# Fitting a minibinder to a Nannocystis nuclear transport factor 2 family protein

An exposed helix poses an awkward chemical problem. Its oily side chains sit among charged ones, so a partner has to cover the former without stranding the latter away from water. That is the challenge at this largely helical site on a nuclear transport factor 2 family protein from Nannocystis.

The target sequence, which may be one domain of the protein: MVKKRNEIPYMFDCGMVDEYNLRRQRESEMMQLRVCHAEELRVLAEELTQARQQRDQAIAENAQRAAQVAESDGRLDRLQHRFAAEFQRVTELAAQAGILERNKAVVRALHEAVSRRDWLAVETLLAPGFVQHGSTDNQGPVDRGGFMNHLLLDAEQNPAAQEHIDFLVAEEDFVAVHHVGDRPDSSPCWTTTSHVQIFRVTGGRIAEAWGR

The starting minibinder, 93 residues long: SEDLPENIADKLAEILESSDSPDGPEKFKKRLIEWAEESLEEIKNSDLTPKEKILLLSQYIPVLKKLDAQGFDVEHITEKAEKEKEKIEKELQ

Backbone model:
Amino acid sequence: MVKKRNEIPYMFDCGMVDEYNLRRQRESEMMQLRVCHAEELRVLAEELTQARQQRDQAIAENAQRAAQVAESDGRLDRLQHRFAAEFQRVTELAAQAGILERNKAVVRALHEAVSRRDWLAVETLLAPGFVQHGSTDNQGPVDRGGFMNHLLLDAEQNPAAQEHIDFLVAEEDFVAVHHVGDRPDSSPCWTTTSHVQIFRVTGGRIAEAWGR
Amino acid sequence: SEDLPENIADKLAEILESSDSPDGPEKFKKRLIEWAEESLEEIKNSDLTPKEKILLLSQYIPVLKKLDAQGFDVEHITEKAEKEKEKIEKELQ
């Protein structure tokens, strides 16, 4: 081929060279686009993997927090129920103990008032509707007035009589009393007596009595 | 620290049932005071959150005040409980 084959073929070689160069340029540009696209896909794949790992970690952390909250709530609920039940039981036991002690104190106050012949105090400790049951000679209950008369007569007949409470037992609104005392004005053969009375106490006053 | 002393309430009931003895009322009072002290210490030393402790102390303090009104001499425990509740409330501010 002649050098000017480049000139004559240059018009044709220029066309071939220009076509060859344009084709190579397009192929290089397509390869660059493919490499760039592959790199973008690789970066996106890494980002997706990282995002999945972050998501999975956040799900696990949230599940752990939810379990911790549920355990804490369950524990608080059990503690509240136990404290509430215990507080209620303690309150009821304390209230019951306080009522029993008050009822014993009322009966002790009655005994003390009778011993010092303080009939106004005795009447104050008896409820207006007071009833004495179980008099051996009586056919019916004795009211407050009748009970007061019995105490007055006994005090007149036994001015030196002294009685002591040996023990008190209280249950609900009842008080059982065991009395021991000396009656020096009674029979010479017997100067010491004992007896049991039962009282019902309501509203800080004696409502009912059994025994002598 | 999560459990109340298991036998105290049963001992209180047993003491109440035997209240006819000269020492019965004082034994009951002593046991009640011990229960109150132990209950306060259990709340204080628990692993409960500050809000949970305030909730329990808010239930507890009225019980102590009722017991004190009944003559069970728990005022010093009530004062401790009120100070503990106030301390926790300040920490939440």
């Amino acid at each position: 081929m002649v050098k000017k084959r480049n000139e004559i073929p240059y018009m044709f070689d220029c066309g071939m060279v220009d076509e060859y160069n344009l084709r190579r340029q397009r192929e290089s540009e397509m390869m660059q686009l493919r490499v760039c696209h592959a790199e973008e896909l690789r970066v996106l794949a890494e980002e997706l993997t990282q995002a999945r790992q972050q998501r999975d970690q956040a799900i696990a952390e949230n599940a752990q927090r939810a379990a911790q909250v549920a355990e804490s709530d369950g524990r608080l609920d059990r503690l509240q129920h136990r404290f509430a039940a215990e507080f209620q039981r303690v309150t009821e036991l304390a209230a019951q103990a306080g009522i029993l002690e008050r009822n014993k104190a009322v009966v002790r106050a009655l005994h003390e008032a009778v011993s010092r012949r303080d009939w106004l105090a005795v009447e104050t400790l008896l409820a207006p509707g007071f009833v004495q049951h179980g008099s051996t000679d009586n056919q019916g209950p004795v009211d407050r007035g009748g009970f007061m008369n019995h105490l007055l007569l006994d005090a007149e007949q036994n001015p030196a009589a002294q009685e002591h409470i040996d023990f008190l037992v209280a249950e609900e609104d009842f008080v059982a009393v065991h009395h021991v005392g000396d009656r020096p004005d009674s029979s010479p053969c017997w100067t010491t007596t004992s007896h049991v009375q039962i009282f019902r106490v309501t509203g800080g006053r004696i409502a009912e009595a059994w025994g002598r | 620290s999560e459990d109340l002393p298991e036998n105290i309430a049963d001992k209180l009931a047993e003491i109440l049932e035997s209240s006819d003895s000269p020492d019965g009322p004082e034994k009951f009072k002593k046991r009640l005071i011990e229960w109150a002290e132990e209950s306060l210490e259990e709340i204080k030393n628990s692993d409960l959150t500050p809000k949970e402790k305030i909730l329990l102390l808010s239930q507890y303090i009225p019980v102590l005040k009722k017991l004190d009104a009944q003559g069970f001499d728990v005022e010093h425990i009530t004062e401790k409980a009120e100070k503990e509740k106030e301390k926790i409330e300040k920490e939440l501010q």

All structures and outcomes here are model predictions, and experiments might tell a different story. Each trial applies script-chosen mutations to the best design so far, called the incumbent. The first incumbent is the starting design, which cannot be placed reliably on the target.

## 1. What do two aromatic residues near the N-terminus do?

E2F/L12Y changes a loop glutamate and a helix 1 leucine in the binder, neither with an identifiable target partner. The pair is expected to reduce affinity. The binder's placement remains uncertain, so contacts cannot explain why.

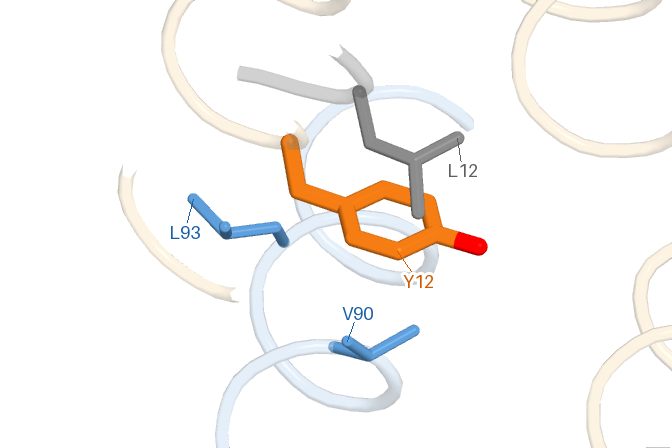
Binder mutation L12Y near target V90 and L93, with the old side chain gray, the new one orange and target residues blue. The close-ups each come from a single predicted structure, whose polar contacts are dashed; the description keeps to bonds found in a majority of the models.

## 2. How does a more polar first helix fare?

A9H/L16K replaces two nonpolar residues in binder helix 1, both without assignable contacts. Lower affinity is expected, and no dependable pose emerges. Giving up hydrophobic surface may be the cost, though that is only a chemical guess.

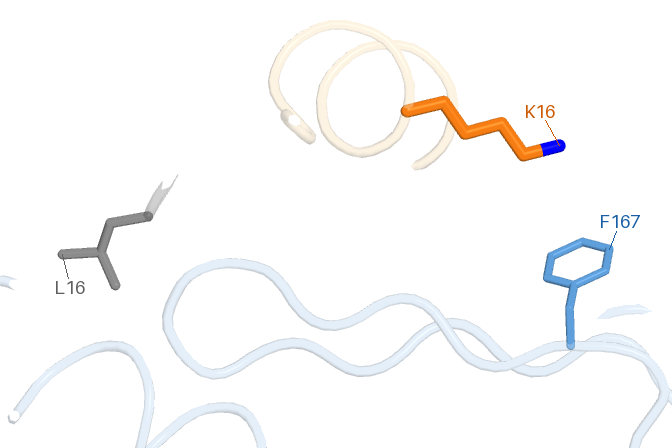
L16K near target F167, with the old binder laid onto the new pose.

## 3. Do short polar side chains suit helix 3?

L56N/Q59D alters two binder positions about a turn apart, whose target partners are unknown. This is expected to reduce affinity. The complex stays unresolved, but asparagine and aspartate are both poor helix formers, which could contribute.

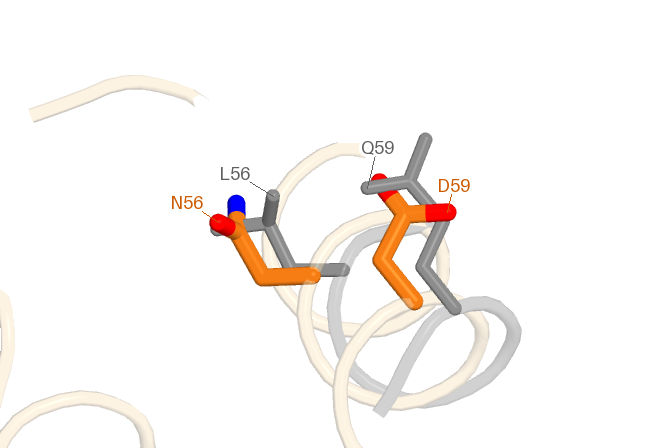
L56N/Q59D, with the old binder laid onto the new pose and no target residue close enough to draw.

## 4. What about a loop proline and a helical glutamine?

S19P/L56Q restricts a binder loop and replaces the same helix 3 leucine. Neither original residue has defined contacts. Affinity is expected to fall, and without a trustworthy pose the cause is unclear.

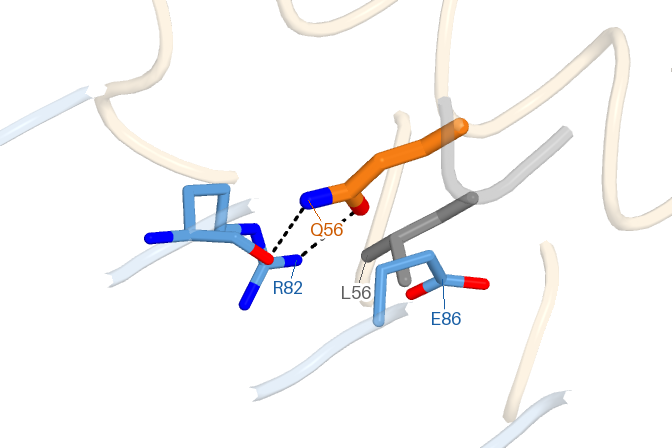
L56Q near target R82 and E86, with the old binder laid onto the new pose.

## 5. Does extra hydrophobic surface make a difference?

A9V/E42L makes binder helices 1 and 2 greasier at positions with no established target contact. The mutations are expected to reduce affinity. The added nonpolar surface does not give the binder a definite place to sit.

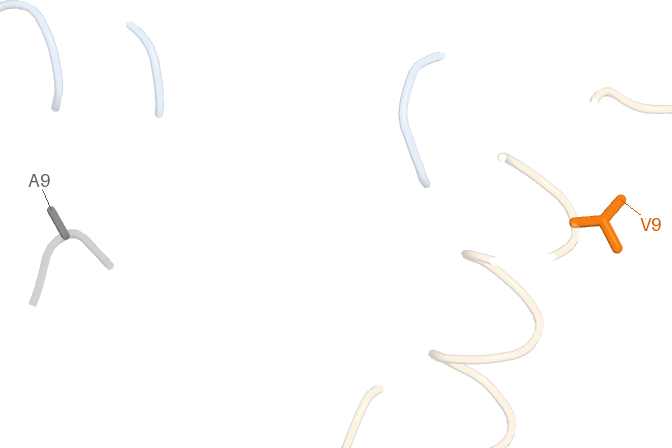
A9V, with the old binder laid onto the new pose and no target residue within drawing range.

## 6. What follows from two new glutamines?

D3Q/I43Q removes a charge from binder helix 1 and a branched hydrophobe from helix 2, neither with known partners. Reduced affinity is predicted. There is no reliable interface to interpret, and the starting design remains the incumbent.

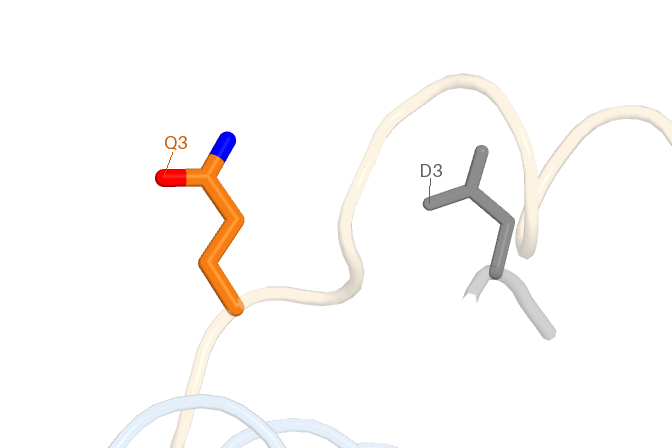
D3Q, with the old binder laid onto the new pose and no target residue near enough to show.

## 7. How do a loop valine and a helical arginine compare?

S19V/K29R removes a hydroxyl from the binder loop and exchanges one positive residue for another in helix 2. Neither position has contacts to consult. The variant is expected to reduce affinity, for reasons its uncertain placement leaves open.

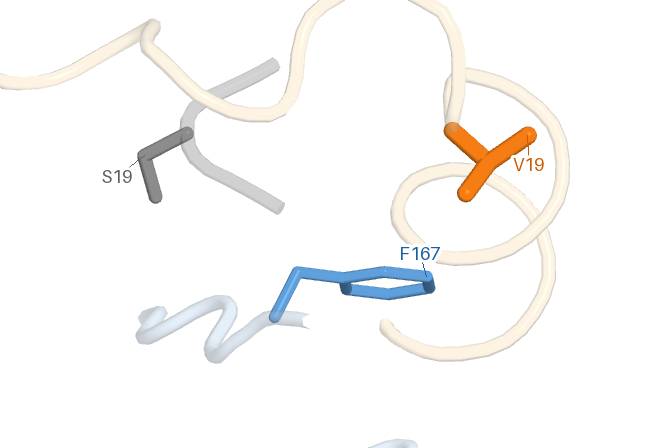
S19V near target F167, with the old binder laid onto the new pose.

## 8. What if the loop loses a charge and helix 3 loses a carbon?

D20N/L56V turns a binder loop aspartate into its amide and shortens the helix 3 leucine, both so far without defined partners. Together they are expected to enhance affinity greatly, and this design becomes the incumbent.

A credible pose now appears. Binder N20 rests against target V169 and hydrogen bonds to the backbone of A170, both in a strand, while binder V56 meets F83 on the target helix. Asparagine can donate a hydrogen bond and is easier to bury than aspartate, which may suit this spot. The trial does not separate the two mutations, however.

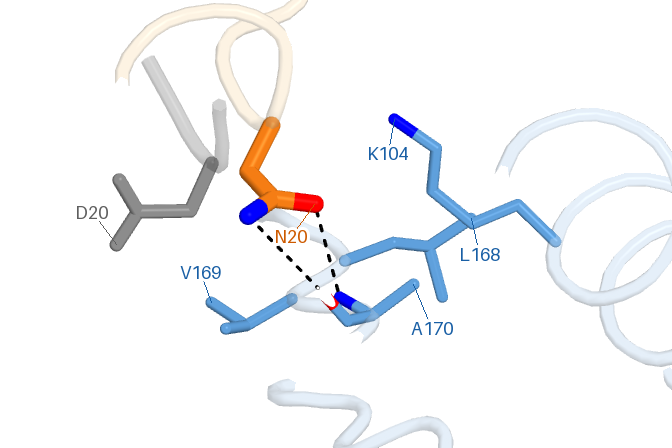
D20N with target K104, L168, V169 and A170.

## 9. How do leucine and phenylalanine suit the target's aromatic rings?

V56L/Y60F restores the binder's leucine and strips a hydroxyl from the next turn of helix 3. In the incumbent, V56 touches target F83 and Y60 touches target F87. The pair is expected to enhance affinity, and both mutations carry forward.

L56 reaches target Q80 as well as F83, and F60 stays against target F87. Elsewhere, binder W35 gains a hydrogen bond to target E86, while binder Q59 loses one to the backbone of target A84. Fuller nonpolar coverage of the rings is a plausible reason for the gain. The pose also survives without V56, which points toward D20N as the important change in trial 8.

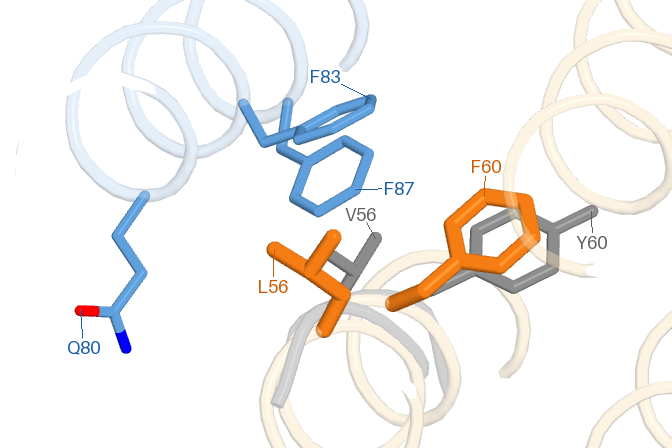
V56L/Y60F with target Q80, F83 and F87.

## 10. What comes of an amide in helix 1 and a ring in helix 3?

E6Q/Q59Y changes binder E6, which has no consistent target contact, and Q59, which lies against target F87. A large reduction in affinity is expected. The pose becomes unreliable, so contacts cannot show whether the lost charge, the larger ring or their combination is responsible.

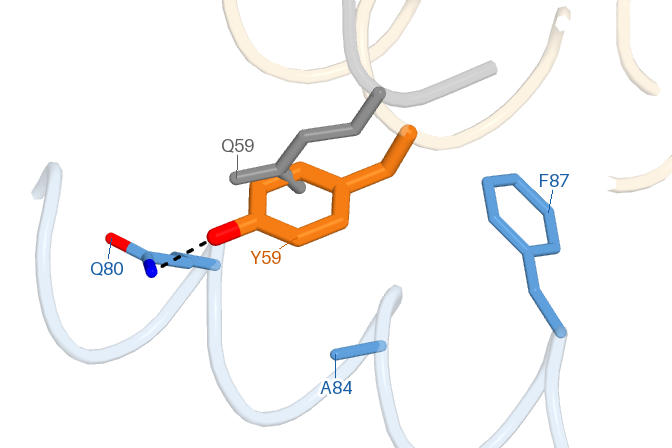
Q59Y with target Q80, A84 and F87.

## 11. Can phenylalanines stand in for two leucines?

L12F/L67F enlarges binder L12, which sits against target V90, and L67, which grazes target V90 and A94. This is expected to reduce affinity sharply. No convincing pose remains, perhaps because rigid rings crowd either the interface or the binder's own core.

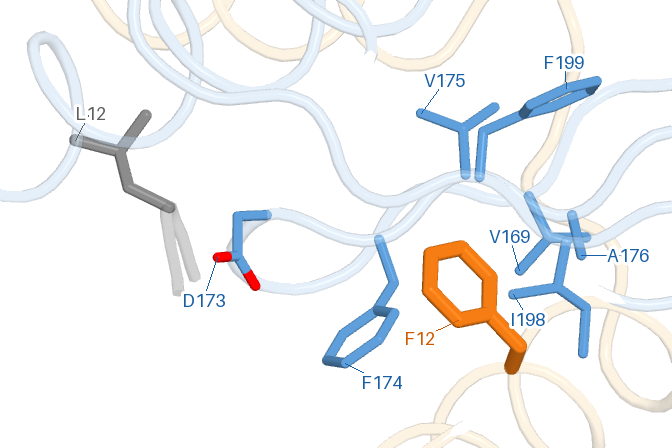
L12F laid onto the earlier design's pose, with target residues including V169, F174, I198 and F199.

## 12. What happens when two hydrophobic residues shrink?

I8V/F28L trims binder I8, in marginal contact with target E86, and F28 in helix 2, which covers target L93, A94 and A97. Affinity is expected to drop steeply, and the binder loses its defined placement. Leucine may cover those small alanines less well than a broad ring, although I8V could also contribute.

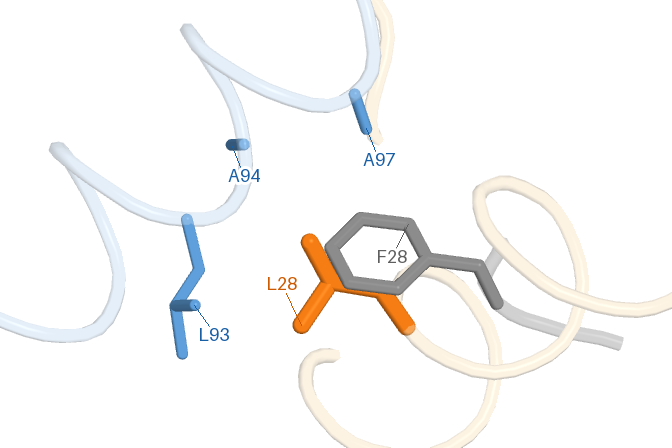
F28L laid onto the earlier design's pose, with target L93, A94 and A97.

## 13. How do the loops take tryptophan and aspartate?

S19W/T49D changes binder S19, which brushes target L100, E101 and K104, and T49, which has no persistent partner. Predicted affinity is essentially unchanged, so the incumbent stays.

W19 lies against target A97, L100 and E101 and hydrogen bonds to E101, while D49 remains unengaged. Meanwhile, binder P25 loses contact with target E101, and binder L55 with target L76. The local gains may simply be offset by these losses.

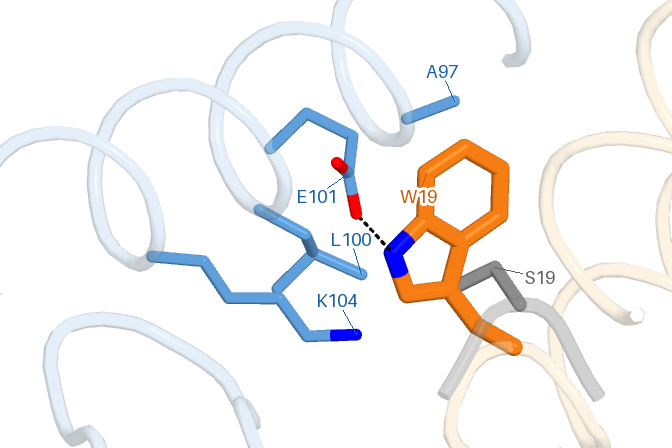
S19W with target A97, L100, E101 and K104.

## 14. What if aliphatic residues replace an amide and an indole?

N20L/W35I changes binder N20, the partner of target V169 and A170, and W35 in helix 2, which contacts target E86, F87 and V90 and hydrogen bonds to E86. The pair is expected to reduce affinity substantially, and the pose is no longer dependable. Neither new side chain can form a hydrogen bond, a likely cost, but their shares of the loss are unknown.

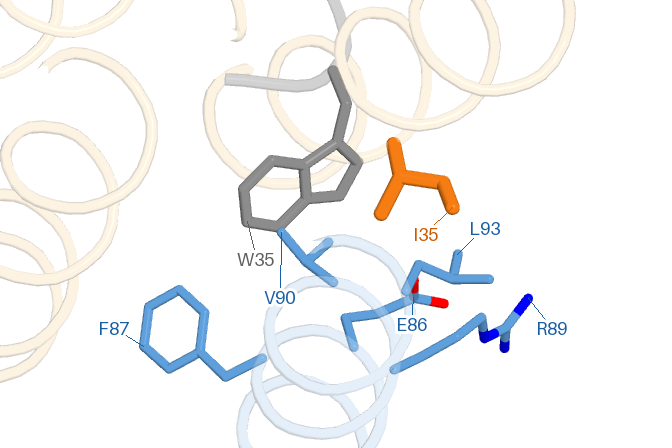
W35I with target E86, F87, R89, V90 and L93.

## 15. What does longer reach do at two glancing contacts?

A9R/L67Y extends binder A9, just within reach of target R89 and L93, and L67, which skims target V90 and A94. Much lower affinity is expected. With no secure pose the reason is speculative, but the new arginine could repel target R89. Both aromatic replacements tried at binder position 67 also accompany large losses, so crowding is possible.

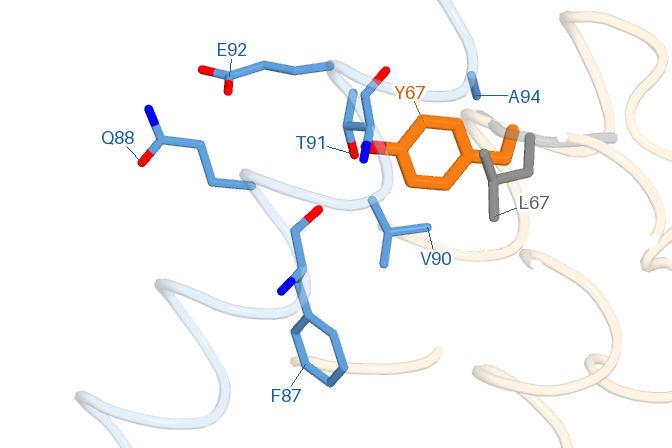
L67Y laid onto the earlier design's pose, with target residues including F87, V90, T91 and A94.

## 16. How does glycine in helix 1 pair with tyrosine in helix 3?

P5G/Q59Y replaces binder P5, which lightly touches target R82, and Q59, which rests on target F87. The combination is expected to enhance affinity greatly and becomes the incumbent.

The pose shifts. Y59 spreads across target Q80, F83, A84 and F87, while G5 only grazes target F83, E86 and F87. Binder E2 gains packing and a salt bridge with target R75, and binder D3 pairs with target R82. In exchange, binder P25 leaves target E101, and binder F28 leaves target L93 and A94.

Removing proline may free the acidic N-terminal segment to reach the arginines while tyrosine covers the aromatic patch. Q59Y also appeared in the heavy loss of trial 10, so it does not guarantee a gain.

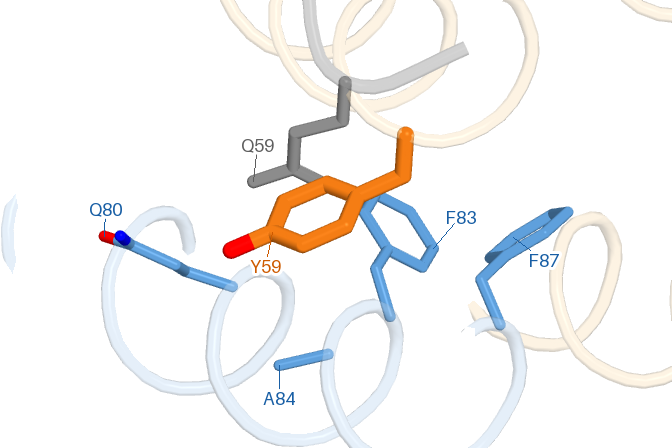
Q59Y with target Q80, F83, A84 and F87, and the old binder laid onto the new pose.

## 17. What do a reversed charge and a shorter acid do?

E17K/E52D changes binder E17, in slight contact with target L93, and E52, which lies along target R75, L76 and L79 and forms a salt bridge with R75. A steep fall in affinity is predicted, and the placement becomes uncertain. Aspartate keeps the charge but may be too short to combine the salt bridge with that packing. The charge reversal at position 17 could matter too.

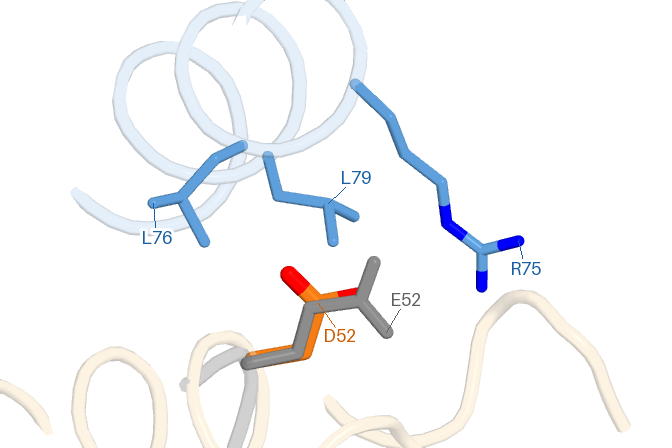
E52D laid onto the earlier design's pose, with target R75, L76 and L79.

## 18. How do glutamine and valine fare in the shifted pose?

E6Q/S19V revisits two binder positions. E6 now forms a salt bridge with target R82, and it touches target E86 and makes a backbone hydrogen bond to it despite their like charges. The backbone of S19 hydrogen bonds to target K104.

The mutations are expected to reduce affinity greatly, leaving no reliable pose. Losing the salt bridge may outweigh any relief from repulsion. Yet E6Q also accompanied a loss when E6 had no stable partner, and S19V was part of an earlier loss too, so neither the culprit nor the mechanism is settled.

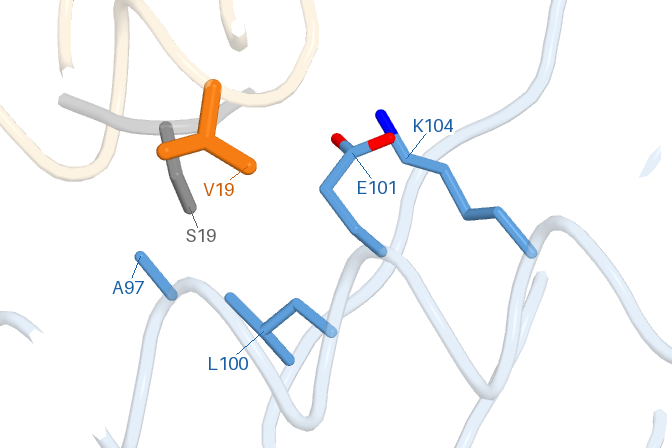
S19V with target A97, L100, E101 and K104.

## What does this target want from a binder?

The best design comes from trial 16 and carries P5G/D20N/Q59Y/Y60F relative to the start. Its interface is confidently modelled, and its predicted affinity is far higher.

Its sequence: SEDLGENIADKLAEILESSNSPDGPEKFKKRLIEWAEESLEEIKNSDLTPKEKILLLSYFIPVLKKLDAQGFDVEHITEKAEKEKEKIEKELQ

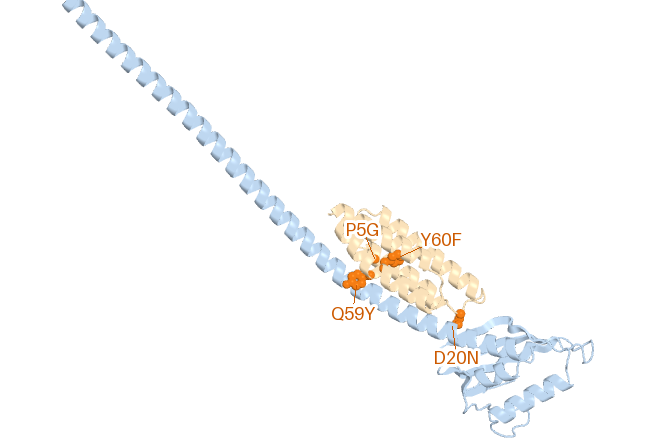
The whole final complex, with the target pale blue, the binder pale orange and side chains that differ from the start as orange spheres.

The predictions favor acidic side chains facing the target's arginines. Binder E2 and E52 pair with target R75, binder E2, D3 and E6 with target R82, and binder D10 with target R89. At binder position 52, glutamate's length appears useful because it also lies against target L76 and L79.

Around target F83 and F87, they favor hydrophobic and aromatic coverage, supplied by binder I8, L55, L56, Y59 and V63. Binder A9, L12 and L16 continue that surface over target V90, L93, A94 and A97, and binder P25, F28, K66, Q70 and F72 add contacts between target T91 and R108. At the target strand, a neutral amide at binder position 20 seems well suited to the backbone of A170. Glycine at binder position 5, tested only alongside Y59, may help these regions engage together.

The predictions argue against aromatic bulk at binder positions 12 and 67, smaller side chains at 28, 35 and 52, neutralizing E6, and replacing N20 with leucine. Each caution comes from paired mutations, so none is proven alone. Overall, they favor a nonpolar central face, with acids reaching the arginines at one end and a hydrogen bond to the target backbone at the other.